Q: The site centres on a histidine, the one that carries the phosphoryl group in this bacterial HPr family phosphocarrier protein.

The target is: MEHITESVLIQNKFGLHARAASVFVHTAARFSSEIKIGRNGDNDFVNGKSILGVLCMAVSPGNKIIIRAIGKDARVAMDALIELVNNKFGEEE

The starting 94-residue minibinder is: SDEEESKALAAYIEHFIKLFERIEDYLAKDEKKEKAKKALRKAIKDLKKLAKKIKKNLKNYKKYRKEYAKILRSFFKGMDEEEFKKLVEEVSSQ

Structure prediction before any mutation:
């Protein structure tokens, strides 16, 4: 069982807004690993497979998020989520 | 700073309002989505009120973030998460 934690910068124009949050949650849901996500500087982590939780963080551009992945496919899940964030959730800006 | 974070939150909320209004327009003729439409109308009203509050006083970001979270929790009591994700995809594809 793998337990991976990574930090990534949110750079797309609108941040983890509804479209980006939806894409994040959909991507996370493809993996069996537990996905937790937190805003840098917060003590609380939310379910990365829940759009309510992700949106409540109100992550703006320039904020870092922390992703935790726990499970047998944790590394594959983390790589996919990091790639998604670095590709700006498929947004041109 | 507290003021910079509050400005960013207000901008974040303004984009939410525009999105919610587009979803509301998309659903306008759908007679079977009354619960979702009611949740959208309430959320838009509450978010507009919060955005105005933030713009008047940029101090107290953490309080505003908590108010924003309460509005979202209330919204998702009337709006299914899977349905919301589909609606966001529908109106964002233009």
């Amino acid at each position: 069982m793998e337990h991976i934690t990574e930090s990534v910068l949110i750079q797309n124009k609108f941040g983890l807004h509804a479209r980006a949050a939806s894409v994040f949650v959909h991507t996370a849901a493809r993996f069996s690993s537990e996905i937790k996500i937190g805003r840098n500087g917060d003590n609380d982590f939310v379910n990365g497979k829940s759009i309510l939780g992700v949106l409540c963080m109100a992550v703006s551009p320039g904020n870092k998020i922390i992703i935790r992945a726990i499970g047998k496919d944790a590394r594959v899940a983390m790589d996919a989520l990091i790639e998604l964030v670095n590709n700006k959730f498929g947004e041109e800006e | 700073s507290d003021e910079e974070e509050s400005k960013a939150l207000a901008a974040y909320i303004e984009h939410f309002i525009k999105l919610f209004e587009r979803i509301e327009d998309y659903l306008a003729k759908d007679e079977k989505k009354e619960k979702a439409k009611k949740a959208l109308r309430k959320a838009i009203k509450d978010l507009k009120k919060l955005a105005k509050k933030i713009k008047k006083n940029l101090k107290n970001y953490k309080k505003y973030r908590k108010e924003y979270a309460k509005i979202l929790r209330s919204f998702f009591k009337g709006m299914d998460e899977e349905e919301f994700k589909k609606l966001v995809e529908e109106v964002s594809s233009q």

What kind of evidence is there?

A: Every structure and binding outcome here is computed, and none comes from an assay. Each trial alters the baseline, the best design so far.

Q: Do the binder substitutions F16->I and E81->R improve recognition of the target?

A: No, predicted recognition worsens. In helix 1, I16 only grazes target L55 and gives up the phenylalanine's contacts with target H17. In helix 4, R81 keeps the hydrogen bond to target S50 but loses the one to the I51 backbone, which suits an acceptor like glutamate. Either could be responsible.

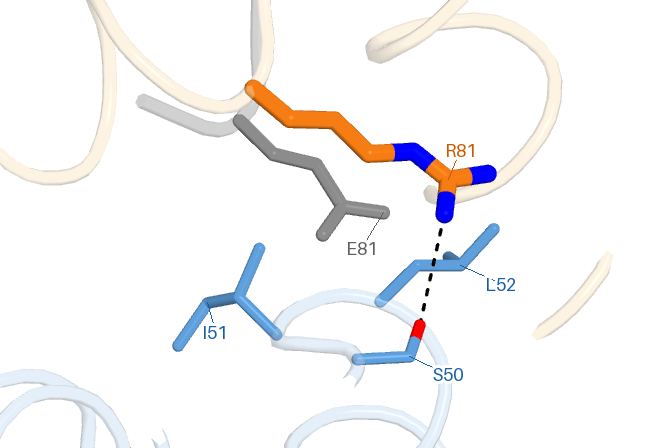
E81->R beside S50, I51 and L52, with the old side chain gray, the new one orange and target residues blue. Only one of the repeated predictions is pictured each time, with dashes for its possible hydrogen bonds; the text follows the consensus of the predictions, so the two can differ.

Q: Were the binder to carry K85->M, how would it fare?

A: Likely better than the baseline. The helix 4 lysine packs only against target I51, whereas methionine also reaches S22, V25 and H26. A flexible, uncharged chain seems to suit this partly hydrophobic patch. M85 is carried forward.

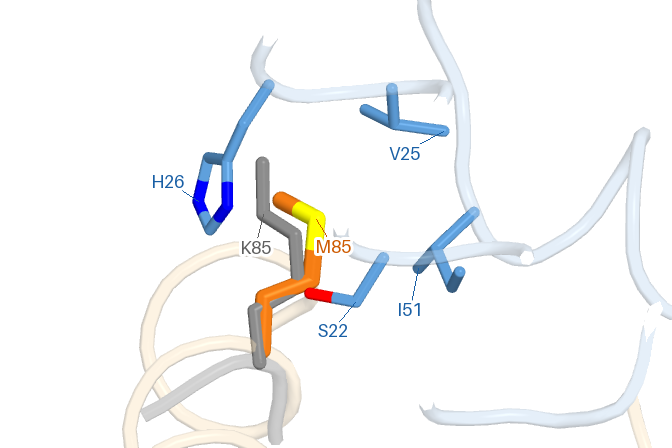
K85->M with target S22, V25, H26 and I51.

Q: Any binding penalty from H15->Y with A69->L?

A: Yes, a predicted penalty. Y15 adds packing and a hydrogen bond to target H17, and L69, in helix 3, rests more fully on target C56. Binder R65 trades its salt bridge with target D42 for backbone hydrogen bonds. These contacts do not clearly explain the decline.

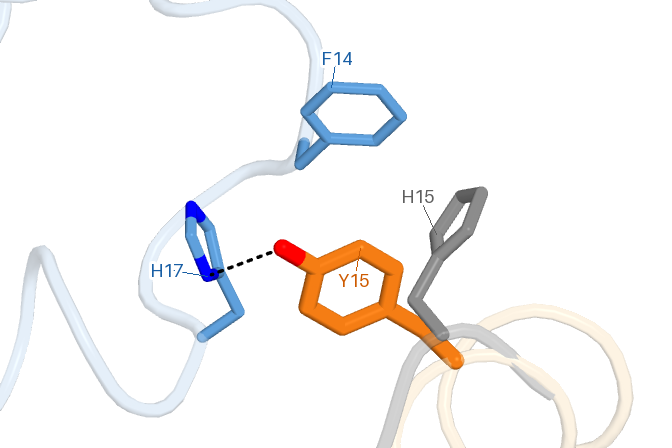
H15->Y with target F14 and H17.

Q: Do E5->K and M85->F compromise binding?

A: Yes, heavily, in the prediction. K5 loses the salt bridge to target R39, and F85 misses target V25 and H26. Binder E81 also loses its hydrogen bonds, so the rigid ring may unsettle helix 4, though the charge reversal could contribute.

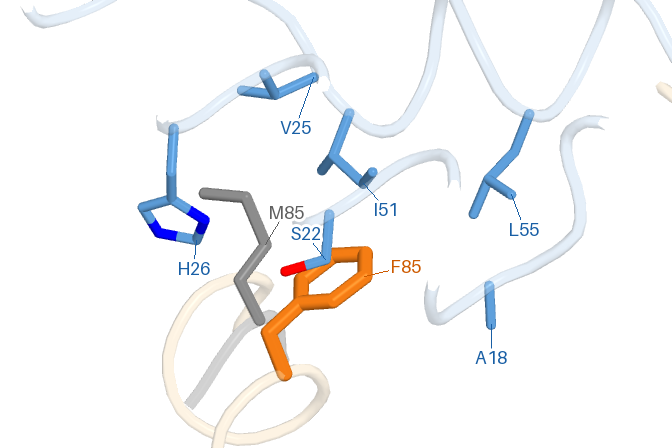
M85->F among target A18, S22, V25, H26, I51 and L55.

Q: Will H15->M and F76->L let the binder engage more strongly?

A: No, less strongly, as modelled. M15 adds contact with target H17, but in helix 3, L76 reaches only target L52, where phenylalanine also covers I51 and L55. That lost hydrophobic coverage is a plausible cause.

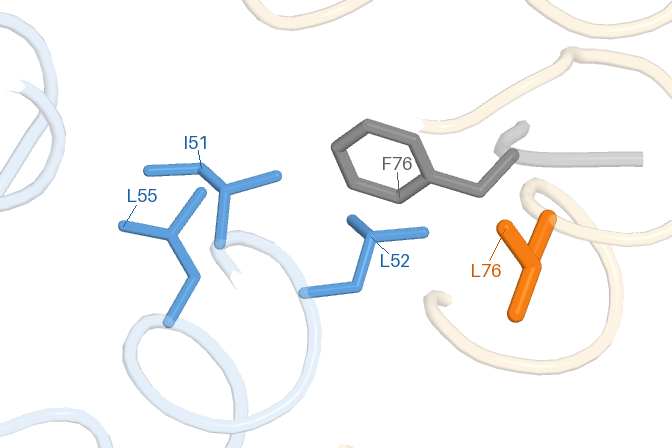
F76->L with target I51, L52 and L55.

Q: Does V88->I with S92->P improve recognition?

A: No, predicted recognition is about the same. I88 keeps valine's packing on target A18 and R19 and adds a backbone hydrogen bond to R19, while P92, near the binder's end, lets go of R19. The baseline stays.

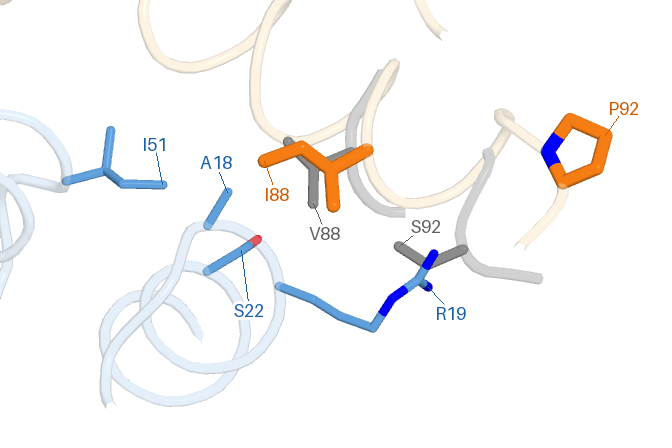
V88->I and S92->P near target A18, R19, S22 and I51.

Q: How would the binder fare with L19->W and Y61->H?

A: Likely better than the baseline. In helix 1, leucine touches only target A18, but tryptophan spans H17, A18 and R19 and hydrogen-bonds to H17. H61 drops the tyrosine's hydrogen bond to target R39. The broad indole is the likelier contributor, though it is not isolated. Both are kept.

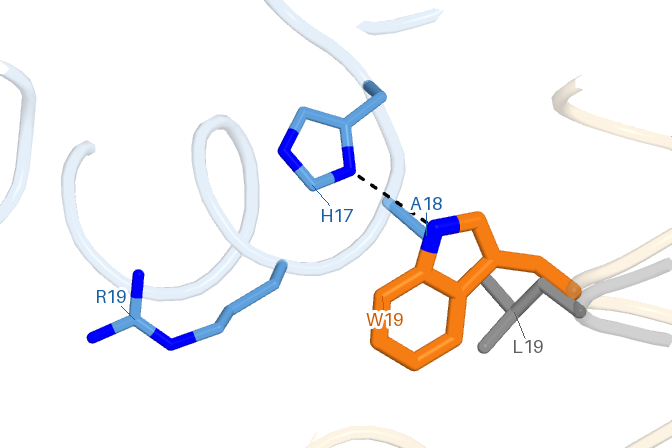
L19->W with target H17, A18 and R19.

Q: Any penalty from F16->Y with A69->L?

A: Yes, a large predicted one. Y16 still packs on target A18 and L55, and L69 on C56, but binder R73 loses target L52 and M85 loses S22. A buried hydroxyl or extra bulk may disturb the fit. L69 has now appeared in two weaker designs, never alone.

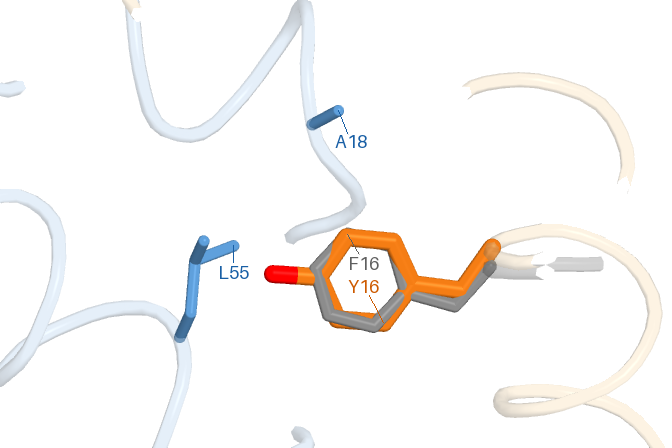
F16->Y with target A18 and L55.

Q: Do F76->M and M85->E compromise binding?

A: Yes, they are predicted to. M76, like leucine earlier, keeps only target L52. E85 retreats to target I51, as lysine did, leaving S22, V25 and H26. Both substitutions shrink the packed surface.

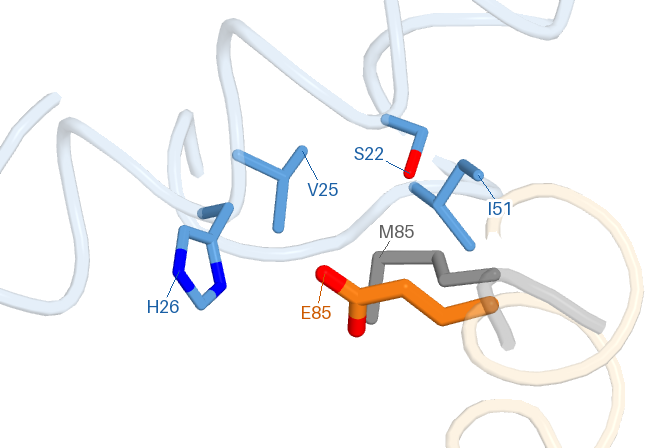
M85->E with target S22, V25, H26 and I51.

Q: Will K18->E let the binder engage more strongly?

A: No, about as strongly, by prediction. Neither side chain at this helix 1 position contacts the target steadily, which probably explains why reversing the charge matters so little. K18 stays.

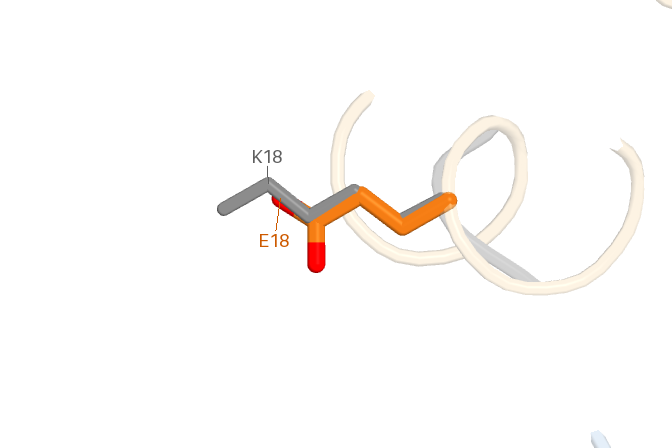
K18->E, with no target residue close enough to draw.

Q: Does Y12->W with M85->E improve recognition?

A: No, predicted recognition worsens. In helix 1, W12 retains tyrosine's packing on target L16, H17, A58 and V59 but loses the hydrogen bond to the L16 backbone. E85 again holds only target I51. Its recurrence casts suspicion on glutamate without clearing tryptophan.

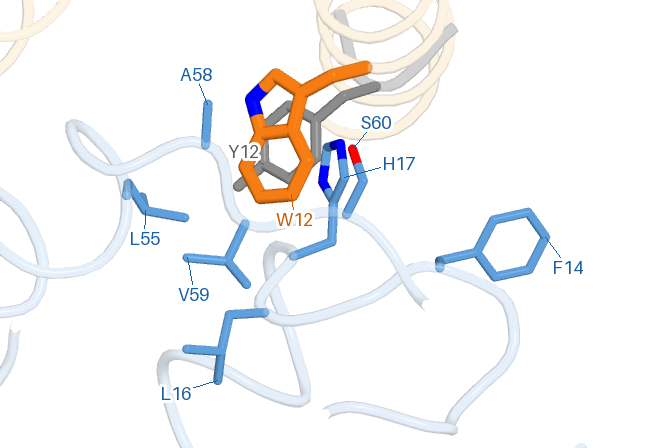
Y12->W among target F14, L16, H17, L55, A58, V59 and S60.

Q: Were the binder to carry F16->L and L72->I, how would it fare?

A: Likely better than the baseline. L16 merely brushes target A18 and L55, and I72, in helix 3, keeps target C56 but releases L55. Binder E81 gains packing on target L52 as R73 loses it. The contacts do not explain the gain; less bulk around target L55 may let the helices settle. Both are carried forward.

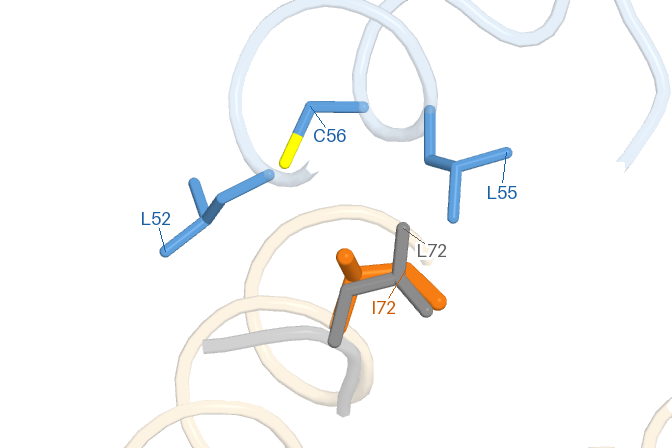
L72->I with target L52, L55 and C56.

Q: Any penalty from V88->I alone?

A: None is predicted, and no bonus either. Isoleucine keeps target A18 and R19 and extends to S22. Valine apparently supplies enough packing already, and it stays.

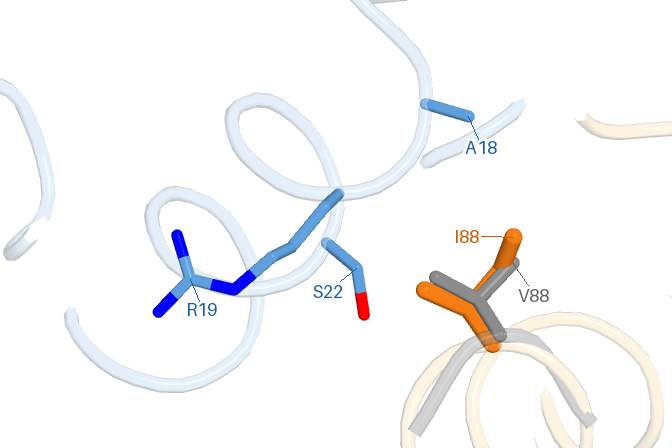
V88->I with target A18, R19 and S22.

Q: Do H15->N and L87->S compromise binding?

A: No, the pair roughly matches the baseline in the prediction. N15 keeps target F14 but loses H17, suggesting that contact is dispensable. Binder position 87 has no steady target contact either way. Neither is adopted.

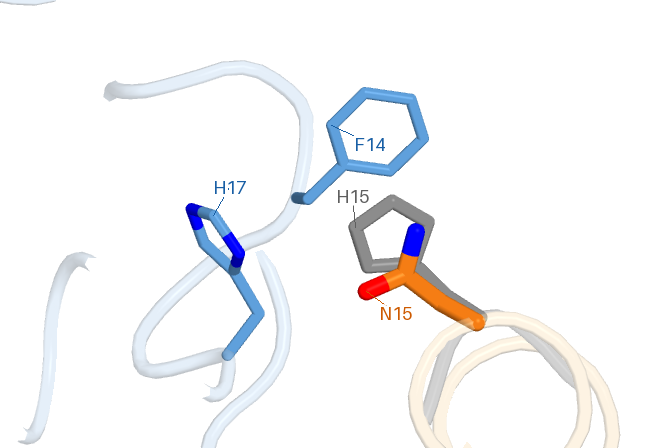
H15->N with target F14 and H17.

Q: Will Y68->L and F84->Y let the binder engage more strongly?

A: No, less strongly, as computed. In helix 3, Y68 hydrogen-bonds to the target's L55 backbone and packs on L55, C56 and A58, while leucine just skims A58. Y84 preserves phenylalanine's packing on target I51 and L55, so position 68 is the stronger suspect.

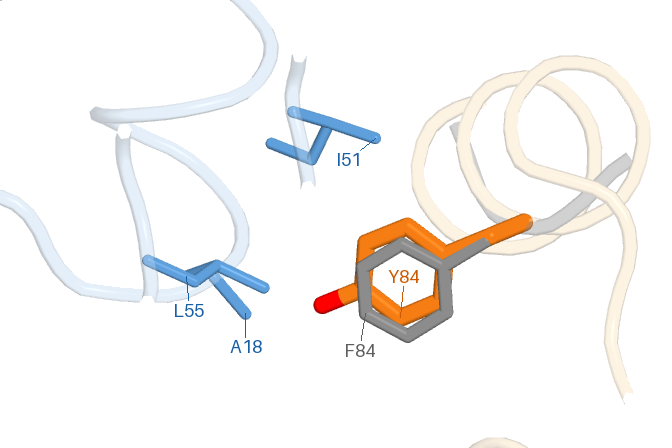
F84->Y with target A18, I51 and L55.

Q: Does L9->P with V88->S improve recognition?

A: No, predicted recognition worsens sharply. Binder position 9 hardly meets the target either way, but proline may distort helix 1. Small, polar S88 abandons valine's packing on target A18 and R19. Both could hurt.

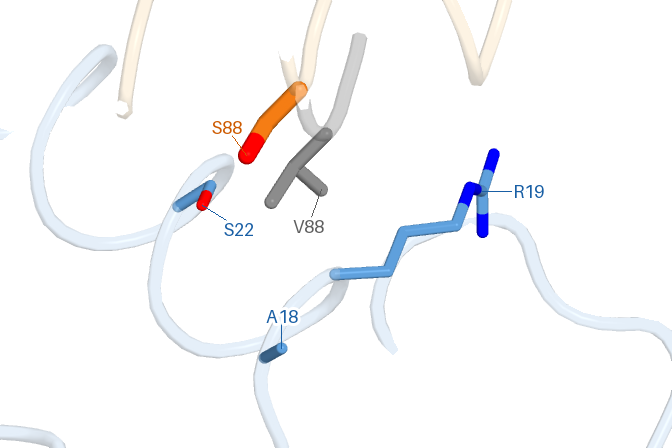
V88->S with target A18, R19 and S22.

Q: How would the binder fare with L9->V and W19->T?

A: Likely on par with the baseline, which stays. V9 gives up a faint contact with target A58. T19 keeps only target A18, losing H17 and R19, while binder S92 picks up R19 and R65 packs on target R39. Those gains may compensate, but tryptophan does not look essential here.

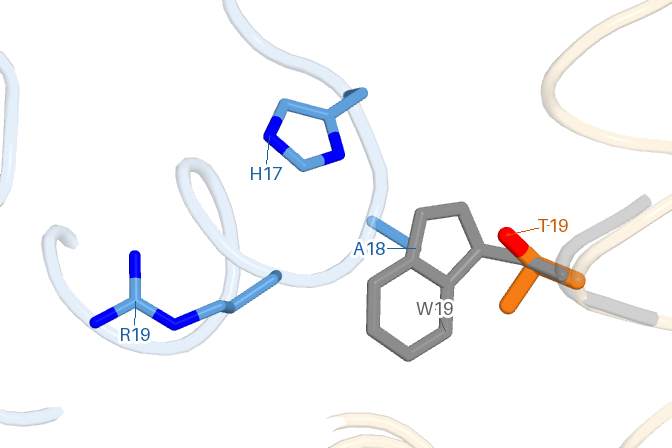
W19->T with target H17, A18 and R19.

Q: Any penalty from A69->V with S92->A?

A: None in the prediction, and no bonus. V69 packs on target C56 as alanine does, and A92 sits more closely against target R19 than serine. These modest changes seem tolerated, but neither is kept.

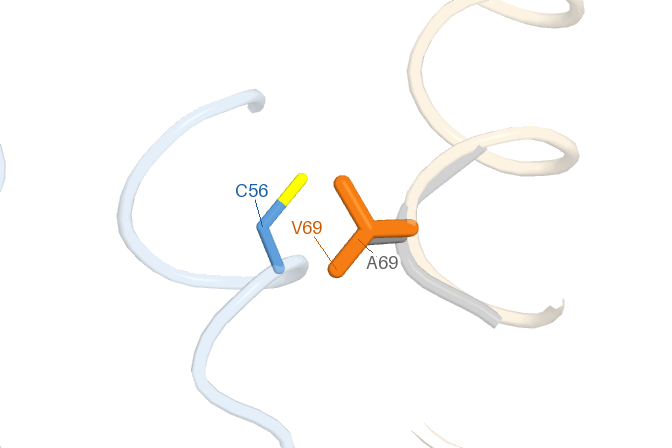
A69->V with target C56.

Q: Do E5->A and H15->N compromise binding?

A: No, predicted binding about matches the baseline. A5 forfeits the salt bridge to target R39, and N15 again keeps only target F14. The bridge appears optional, so the earlier large drop with E5->K and M85->F more likely reflects the ring or the added positive charge.

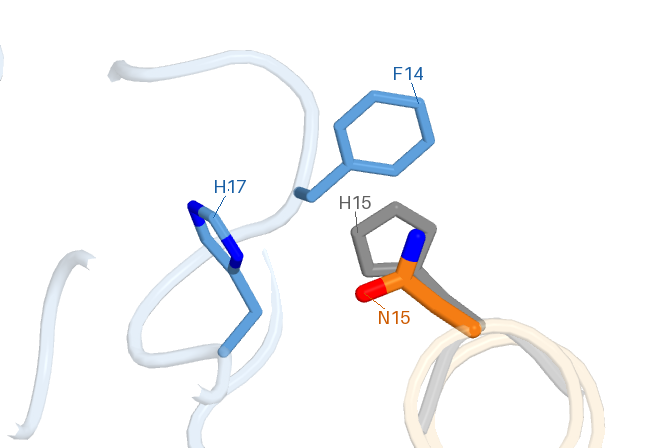
H15->N beside target F14 and H17.

Q: Which design is best overall?

A: The one carrying F16->L, L19->W, Y61->H, L72->I and K85->M. It is predicted to bind far better than the start, and its interface is modelled with confidence.

Its sequence is: SDEEESKALAAYIEHLIKWFERIEDYLAKDEKKEKAKKALRKAIKDLKKLAKKIKKNLKNHKKYRKEYAKIIRSFFKGMDEEEFMKLVEEVSSQ

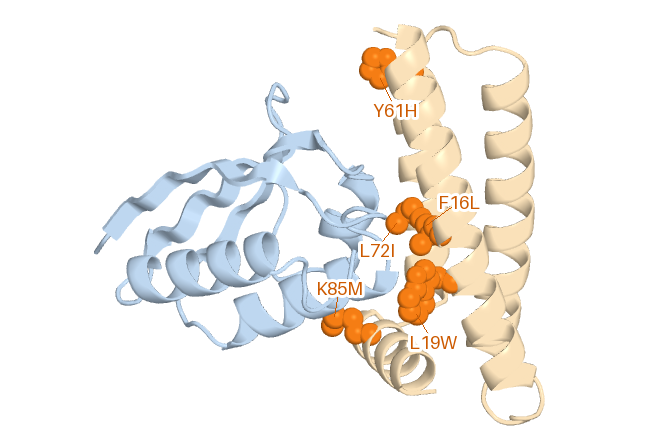
The final complex, with the target pale blue, the binder pale orange and side chains that differ from the start as orange spheres.

Q: What does this target want from a binder?

A: The predictions favor hydrophobic coverage of target I51, L52, L55 and C56, edged with hydrogen bonds. The clearest preference is flexible methionine at binder position 85, reaching target S22, V25, H26 and I51.

The other preferences are inferred mostly from paired substitutions. They favor aromatic rings at binder 76 and 84, tyrosines at 12 and 68 to bond with the target backbone, glutamate at 81 for target S50 and I51, and valine or isoleucine at 88 against target A18 and R19. Binder L16 and I72 do well together. W19 covers target H17 but appears replaceable, and binder positions 5, 15, 18, 87 and 92 allow some variation.

The predictions disfavor designs with charge or phenylalanine at binder 85, smaller side chains at 68 or 76, or leucine at 69. The pairings of P9 with S88 and Y16 with L69 are especially worth avoiding. Extra contacts alone do not ensure better predicted binding.